# Nanobody mutations at an LprI domain interface

The target is the lysozyme inhibitor LprI N-terminal domain-containing protein from Marinobacterium: MTVRQGSAAACLMFSLTLAGCQTLSLPFGDSAPKAEPEVAVSAAPESRPQARLTKATLPASADLNWEPKLDQPIAQLEAQMALEETQKAKNHTLSSIAYLWDTQLYLLFKDTLDYLPEAAQRREVEKQNLWLDQRAEAMTRAFLNDKDGEVARFAAGQAFIDETRKRIEELEKLRELVVIQ

Starting nanobody, numbered sequentially rather than by an antibody scheme: QVQLVESGGGVVQPGRSLRLSCAASGSLSSFTIMGWYRQAPGKQRELVASITPRTGATNYADSVKGRFTISRDNSKNTMYLQMNSLKPEDTAVYYCYAARFSGGGIDFGDIEVYWGQGTQVTVSS

Backbone model:
């Protein structure tokens, strides 16, 4: 939350509204200030064998004691959208909400890959790419469902969010399994 | 501007086959999704089949599964719909479509959808 919000968050929101920003790949999930995590390798004293086993089988990211949640910003944008009076304003706010859900999916997916052996990583990437096509089809179907311009765009955005949330739930289940805890 | 041109429609007896073609004026790989919709008189347009040009992944309406096969040839910029075991209820104007999502698909004002003019398929005895 710290400086990370500085510019980076604002840039993401601004870039999203400018439409020139793609789905931001994890631009700044790295080395946040909490990155001086008390967690870094510091498990050393209590368990060289056990800590070594734990550290040998888990990625360094497992020790990261920083996991921002986007629920509150999303809820704030949803409340803002409920008060907006034009479809264009609602579509603009929905695009920001969709970007936050997409960012959350991306971060979860990348984190999950850290726990997988390379062959499984490749399989999950292939599955995710196929899933991206499924989301695009759902958006297209929603867009084409006899709705007029701006209403059709809103429907596509809602389909984007709905599919993204379903996929997040699926990945959260996978994440629990690969963490083994 | 992308242009899509359908061909291959016609009048056939029940149980026979037709193959529809949709020629695109540009590369198919530039589209996120392509496919076919159909519209019978007095009915809403309905999805028949779709394909992702990049991967070849397909989707079908329940009413055509097992009878219709969608495919594409990226080297000819053409999408196909093989329609086997045609039934009178398949009678409709068939439209090919293609869509792409500029900006990664998040800016919903960047959804581009292109349609062909349609080709008539009539199944009657």
């Amino acid at each position: 939350m710290t400086v990370r919000q500085g510019s980076a968050a604002a840039c993401l929101m601004f870039s999203l509204t400018l439409a020139g920003c793609q789905t931001l790949s994890l631009p700044f999930g790295d080395s946040a200030p909490k990155a001086e995590p008390e967690v870094a390798v510091s498990a050393a004293p209590e368990s060289r064998p056990q800590a070594r086993l734990t550290k040998a089988t888990l990625p360094a990211s497992a020790d990261l004691n920083w996991e921002p949640k986007l629920d509150q910003p999303i809820a704030q944008l949803e409340a803002q959208m409920a008060l907006e009076e034009t479809q264009k304003a609602k579509n603009h706010t929905l695009s920001s909400i969709a970007y936050l859900w997409d960012t959350q999916l991306y971060l979860l997916f990348k984190d999950t890959l850290d726990y997988l052996p390379e062959a499984a990583q490749r399989r999950e990437v292939e599955k995710q790419n196929l899933w991206l096509d499924q989301r695009a089809e759902a958006m297209t179907r929603a867009f084409l469902n006899d709705k007029d311009g701006e209403v059709a765009r809103f429907a596509a955005g809602q389909a984007f969010i709905d599919e993204t949330r379903k996929r997040i739930e699926e990945l959260e289940k996978l994440r629990e399994l690969v963490v083994i805890q | 501007q992308v242009q899509l041109v359908e061909s291959g429609g016609g009048v056939v007896q029940p149980g026979r086959s037709l193959r529809l073609s949709c020629a695109a004026s540009g590369s198919l790989s530039s589209f996120t999704i392509m496919g076919w919709y159909r519209q019978a008189p007095g009915k809403q347009r309905e999805l028949v089949a779709s394909i992702t040009p990049r991967t070849g992944a397909t989707n079908y309406a329940d009413s055509v599964k097992g009878r219709f096969t969608i495919s594409r040839d990226n080297s000819k910029n053409t999408m196909y719909l093989q329609m086997n075991s045609l039934k009178p209820e398949d009678t409709a104007v068939y439209y090919c479509y293609a869509a792409r999502f500029s900006g990664g698909g998040i800016d919903f004002g960047d959804i581009e959808v292109y349609w062909g003019q349609g080709t008539q398929v009539t199944v009657s005895s």

All structures and binding effects here are computed, and would need confirming by experiment.

## The CDRs around target D133 and T140

The first mutant is I33V+G109N. In the starting binder, I33 of CDR1 rests on target T140, and G109 of CDR3 grazes target R153. Predicted binding is improved, so this mutant becomes the template, the design that further mutations build on. V33 touches target A136, E137 and T140, N109 makes a backbone hydrogen bond to R153, and binder T55 gains a hydrogen bond to target D133. The shorter valine may seat better against the helix, though either mutation could be responsible.

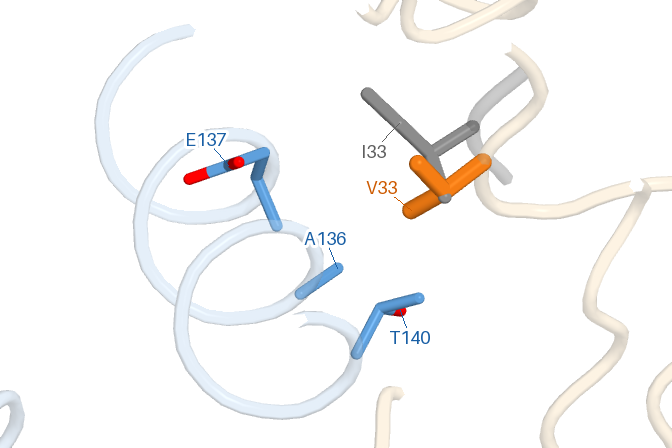
I33V beside target A136, E137 and T140, with the old side chain gray, the new one orange and target residues blue. The close-ups each come from a single predicted structure, whose polar contacts are dashed; the discussion ignores those that don't recur across predictions.

T52S+F101K changes a CDR2 threonine that hydrogen-bonds to target D133 and a CDR3 ring lying on target A136 and M139. The pair is predicted to be deleterious. The binder shifts and S52 leaves D133, while K101 keeps the ring's partners. Losing threonine's methyl group or putting a charge on a nonpolar patch could each be costly.

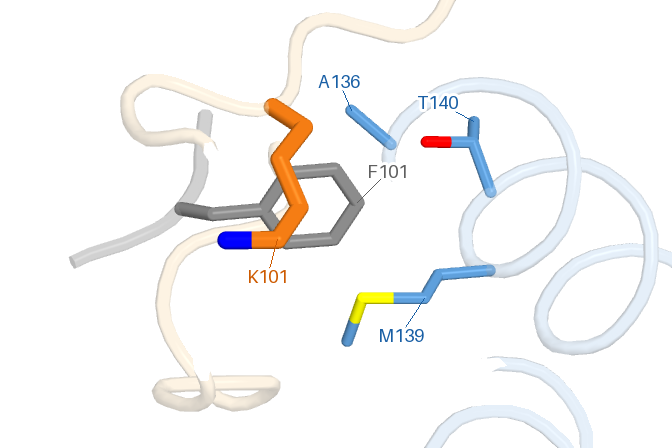
F101K with target A136, M139 and T140.

In T52V+A99V, the same threonine is replaced along with CDR3 A99, which hardly reaches target T140. Computed binding goes up, and both valines join the template. V52 sits against target D133 without the hydrogen bond, V99 and binder Y97 meet T140, and binder A57 reaches D133. Closer nonpolar packing probably outweighs the lost bond, but the two contributions cannot be separated.

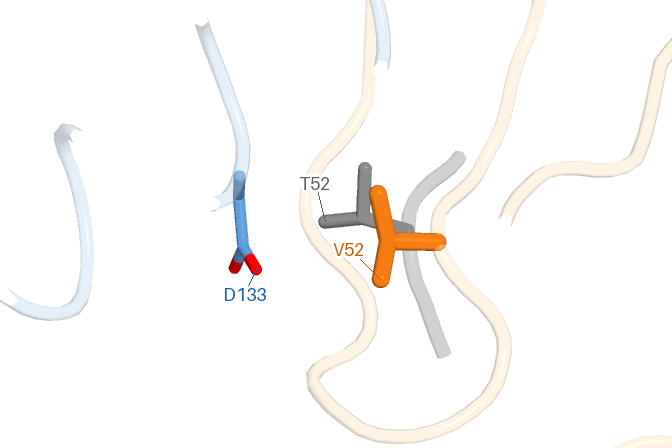
T52V next to target D133.

## CDR3 near target R153 and CDR2 near D133

F108L+I111F moves an aromatic ring along CDR3. Binder F108 contacts target L94, S95, M139, R153 and G157, and I111 leans on target F143. This mutant is inferior by the score. L108 gains target N91 but loses M139, which F111 picks up. Leucine may fill the space between the helices less well, or the new ring may crowd the loop.

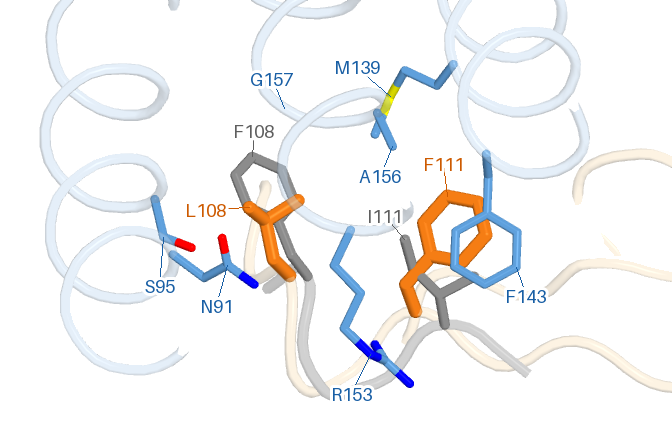
F108L and I111F among target N91, S95, M139, F143, R153, A156 and G157.

T55H replaces a CDR2 residue that both touches target D133 and hydrogen-bonds to it. Predicted affinity decreases. Histidine keeps the contact without the bond, suggesting that threonine's short hydroxyl-bearing side chain is better placed for the carboxylate.

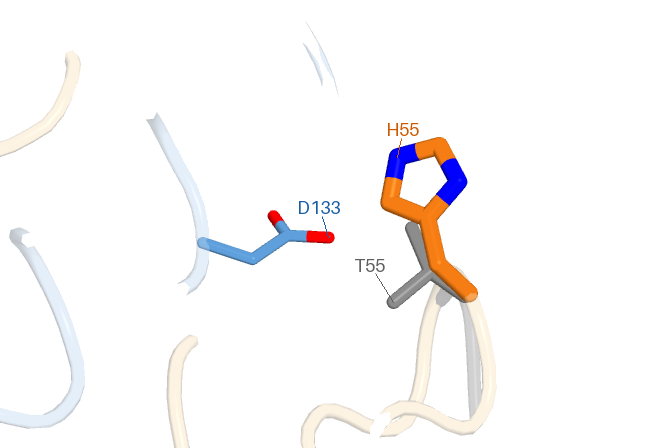
T55H beside target D133.

T55G+F101N alters that D133 partner together with the ring covering target A136 and M139. Computed binding goes down sharply. G55 has no lasting contact, N101 only brushes M139, and binder V33, A57 and Y97 each lose a contact. Giving up a hydrogen bond and a hydrophobic surface together plausibly loosens the whole face.

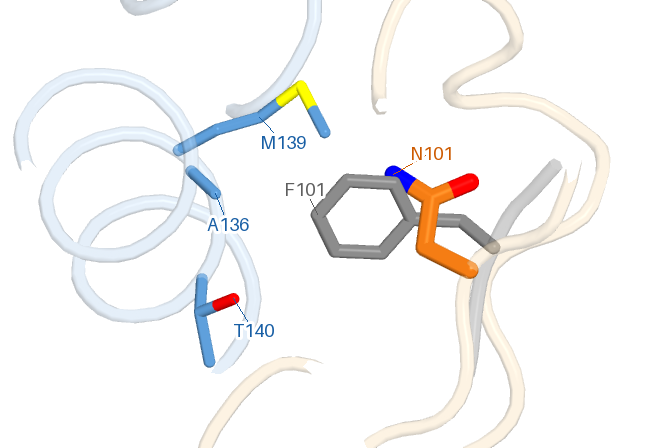
F101N with target A136, M139 and T140.

Next is I111M, at the CDR3 residue resting on target F143. Predicted binding is essentially unchanged, so the template keeps isoleucine. Methionine also reaches target M139 and A156 and makes a backbone hydrogen bond to R153, while binder F108 loses its own bond to R153. The gains and the loss may cancel.

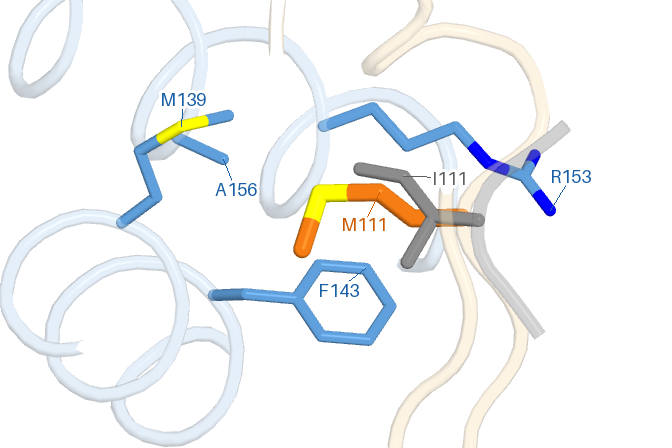
I111M among target M139, F143, R153 and A156.

N109D puts a charge on a CDR3 residue that, in this template, only skims target H92 and R153. It is predicted to be neutral and is not kept. D109 makes a backbone hydrogen bond to R153 but lies near the negative target E150, where repulsion may offset any benefit.

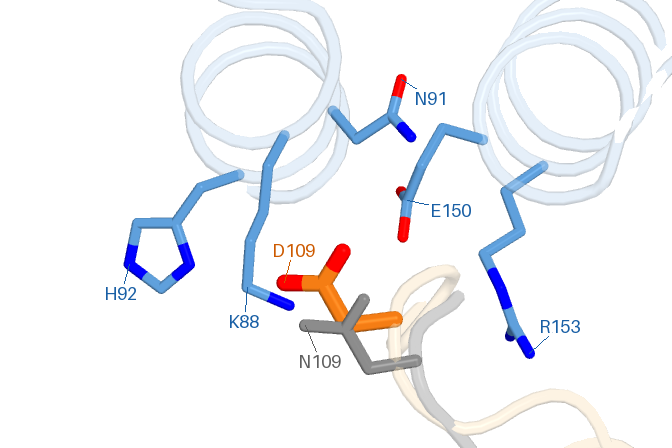
N109D near target K88, N91, H92, E150 and R153.

T55W returns to the threonine whose side chain bonds to target D133. Predicted binding is reduced. Tryptophan spreads over target N129 and D133, but now only its backbone bonds to D133. As with histidine, a ring seems a poor trade for the small hydroxyl.

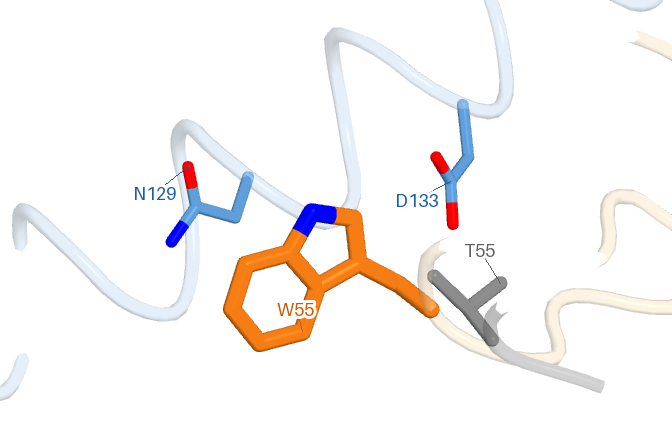
W55, replacing threonine, beside target N129 and D133.

## Binder residues facing the target's D133–T140 stretch

With V52N, the CDR2 valine lying against target D133 becomes an amide. Predicted affinity decreases steeply. N52 does hydrogen-bond to D133, but the binder moves, and its V33, L47 and T55 lose packing on target A136, R141 and D133 respectively. Position 52 apparently needs a compact, branched shape more than a polar partner for the aspartate.

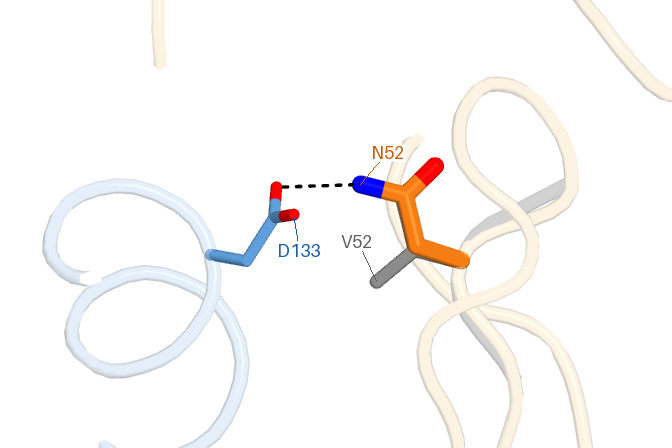
V52N at target D133, with the old binder overlaid on the new pose.

V33I restores the original CDR1 residue where valine contacts target A136 and T140. The mutant is far inferior by the score. I33 touches A136 and E137 but misses T140, and binder L47, T55 and A57 lose packing too. One extra carbon may hold the neighbouring loop off the helix. This single mutation shows that valine matters in the current template.

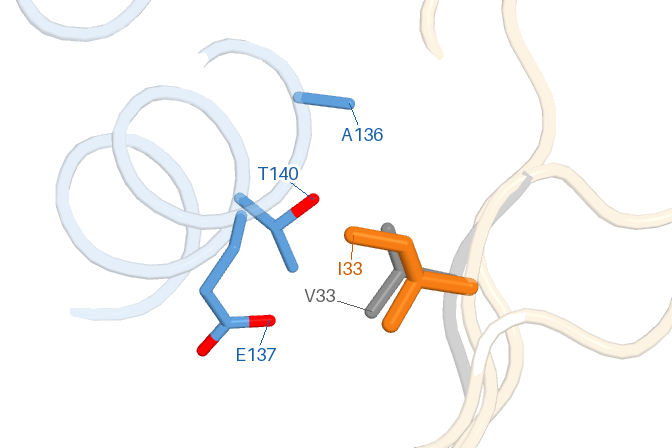
V33I against target A136, E137 and T140.

V99N swaps the CDR3 valine on target T140 for a polar residue. Computed binding goes down. N99 hydrogen-bonds to T140 and new bonds appear elsewhere, but binder I106 and F108 lose backbone bonds to target S95 and R153. Nonpolar packing seems to suit this spot better, perhaps because an amide must shed water to enter it.

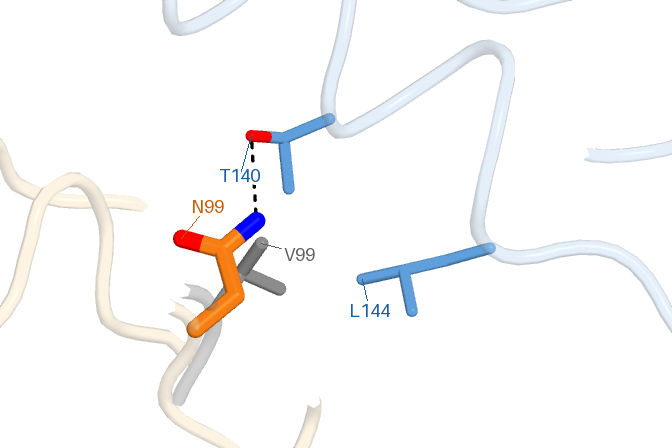
V99N near target T140 and L144.

## The S95 helix and the A136 patch

V33L+I106L changes the CDR1 valine on target A136 and T140, plus a CDR3 isoleucine that touches target Y99, D102 and F160 and bonds through its backbone to S95. The combination is predicted to be strongly deleterious. L106 trades D102 for A98, L33 trades A136 for E137, and binder T55 and A57 lose their packing on target D133. That loss echoes V33I, so bulk at position 33 is a likely cause, although I106L is never tested alone.

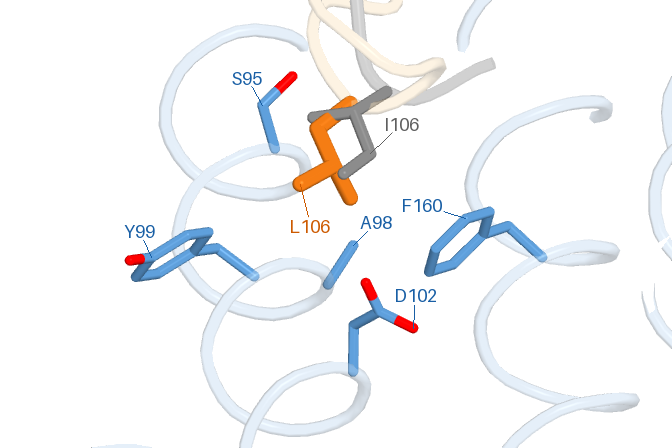
I106L among target S95, A98, Y99, D102 and F160.

F108Y adds a hydroxyl to the CDR3 ring nestled among target L94, S95, M139, R153 and G157. Predicted binding is reduced. Tyrosine hydrogen-bonds to the S95 backbone but no longer packs against L94 or R153, and binder I106 loses its bond to S95. The hydroxyl probably pulls the ring out of its preferred position.

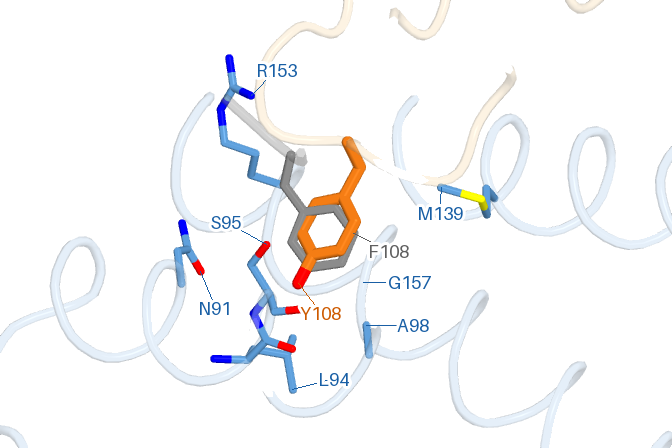
F108Y with target N91, L94, S95, A98, M139, R153 and G157.

In S50H+F101L, the outgoing residues are a CDR2 serine hydrogen-bonded to target E137 and the phenylalanine on target A136 and M139. Predicted affinity decreases greatly. H50 touches E137 without bonding, L101 keeps the ring's partners, and binder T55 comes away from target D133. Histidine may prop CDR2 off the surface, though the smaller leucine could also contribute.

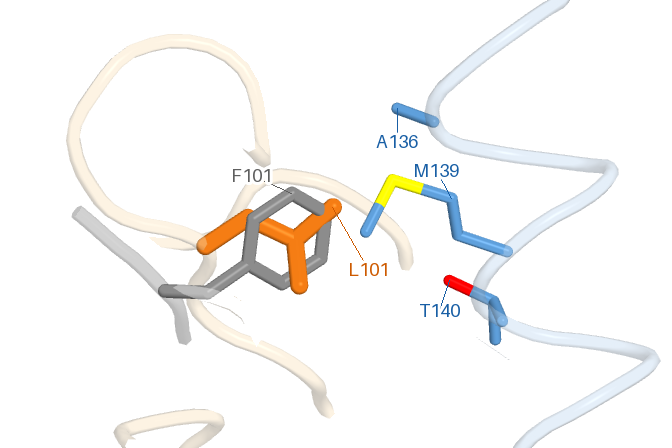
F101L beside target A136, M139 and T140.

## The F143 patch and CDR2

V113G removes a CDR3 side chain that packs against target F143 and L144. This mutant is superior by the score and becomes the template. G113 scarcely touches F143, but the binder shifts so that its V99 reaches F143 and its I106 packs against target S95 and A98. Several hydrogen bonds disappear, including that from binder S50 to target E137. The freed space or added flexibility may let CDR3 settle more snugly.

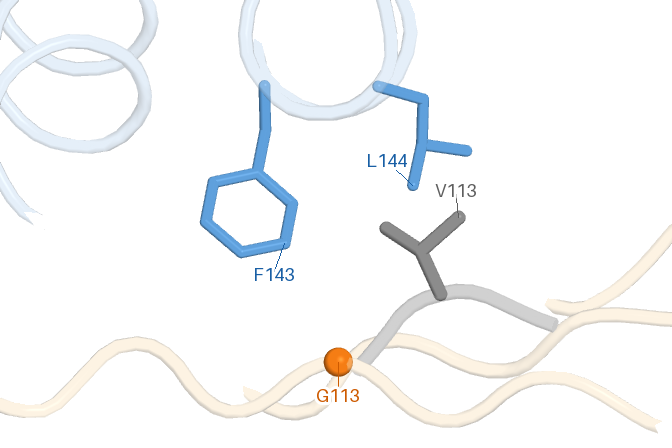
V113G next to target F143 and L144.

S50Y+T58L involves two CDR2 residues: S50 now makes only slight contact with target E137, and T58 has no stable partner. Computed binding goes down by a wide margin. Y50 presses on E137, L58 stays unengaged, and binder T55 and A57 lose their packing on target D133. The resemblance to the S50H mutant suggests that a ring at position 50 is too bulky, though neither is tested alone.

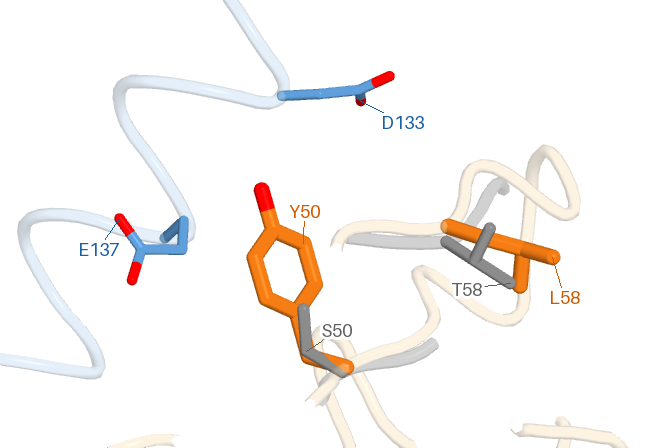
S50Y and T58L with target D133 and E137, the old binder overlaid on the new pose.

T55S+A57R changes two CDR2 residues that contact target D133, the threonine also through a hydrogen bond. Predicted binding is about the same, and the template stays. S55 keeps the bond, while R57 forms a salt bridge with D133, touches target L130 and bonds to the N129 backbone. Binder N109 loses its backbone bond to target R153. The contacts alone do not explain why arginine's additions bring no net gain.

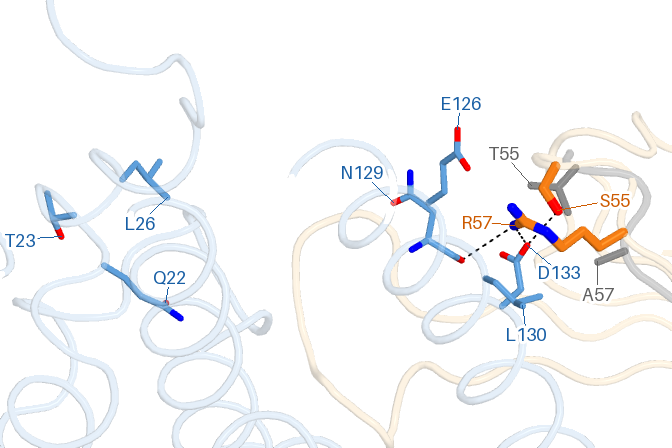
A57R and T55S near target Q22, T23, L26, E126, N129, L130 and D133.

## The whole interface

The best design carries I33V+T52V+A99V+G109N+V113G. It is far superior to the start by the score, and its interface is predicted with confidence.

Its sequence is: QVQLVESGGGVVQPGRSLRLSCAASGSLSSFTVMGWYRQAPGKQRELVASIVPRTGATNYADSVKGRFTISRDNSKNTMYLQMNSLKPEDTAVYYCYAVRFSGGGIDFNDIEGYWGQGTQVTVSS

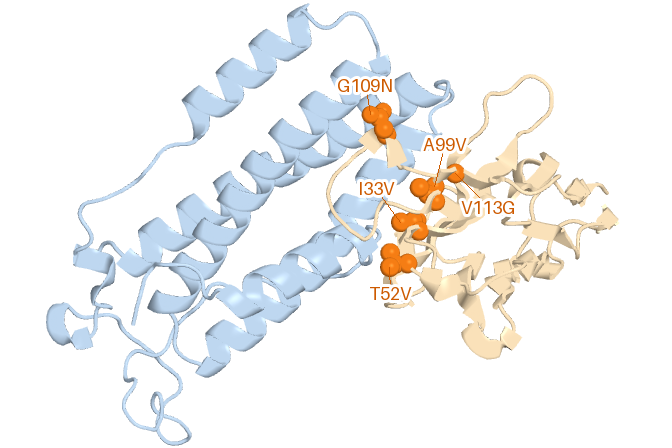
The final complex, with the target pale blue, the binder pale orange and side chains that differ from the start as orange spheres.

Along the target's D133–L144 helix, the predictions favor compact side chains on the binder: valine at 33 against A136 and T140, at 52 against D133, and at 99 against T140, F143 and L144. Binder position 55 does best with a small hydroxyl for D133, and 113 with glycine rather than valine. Binder Y37, Y97 and W115 surround target L144, and L47 meets R141, though none of these was varied.

In CDR3, the predictions favor phenylalanine at 108, among target L94, S95, A98, M139, G157 and F160. Binder F101 covers A136 and M139, and every mutant replacing it scores lower, always alongside another mutation. Binder I106 lies on the S95–D102 stretch, and N109 hydrogen-bonds to K88, N91 and R153. Methionine at 111 and aspartate at 109 are each tolerated.

The models argue against anything larger than valine at binder position 33, rings at 55 and probably 50, asparagine at 52 or 99, and tyrosine at 108. On this target, a new hydrogen bond is generally not predicted to repay the loss of close packing.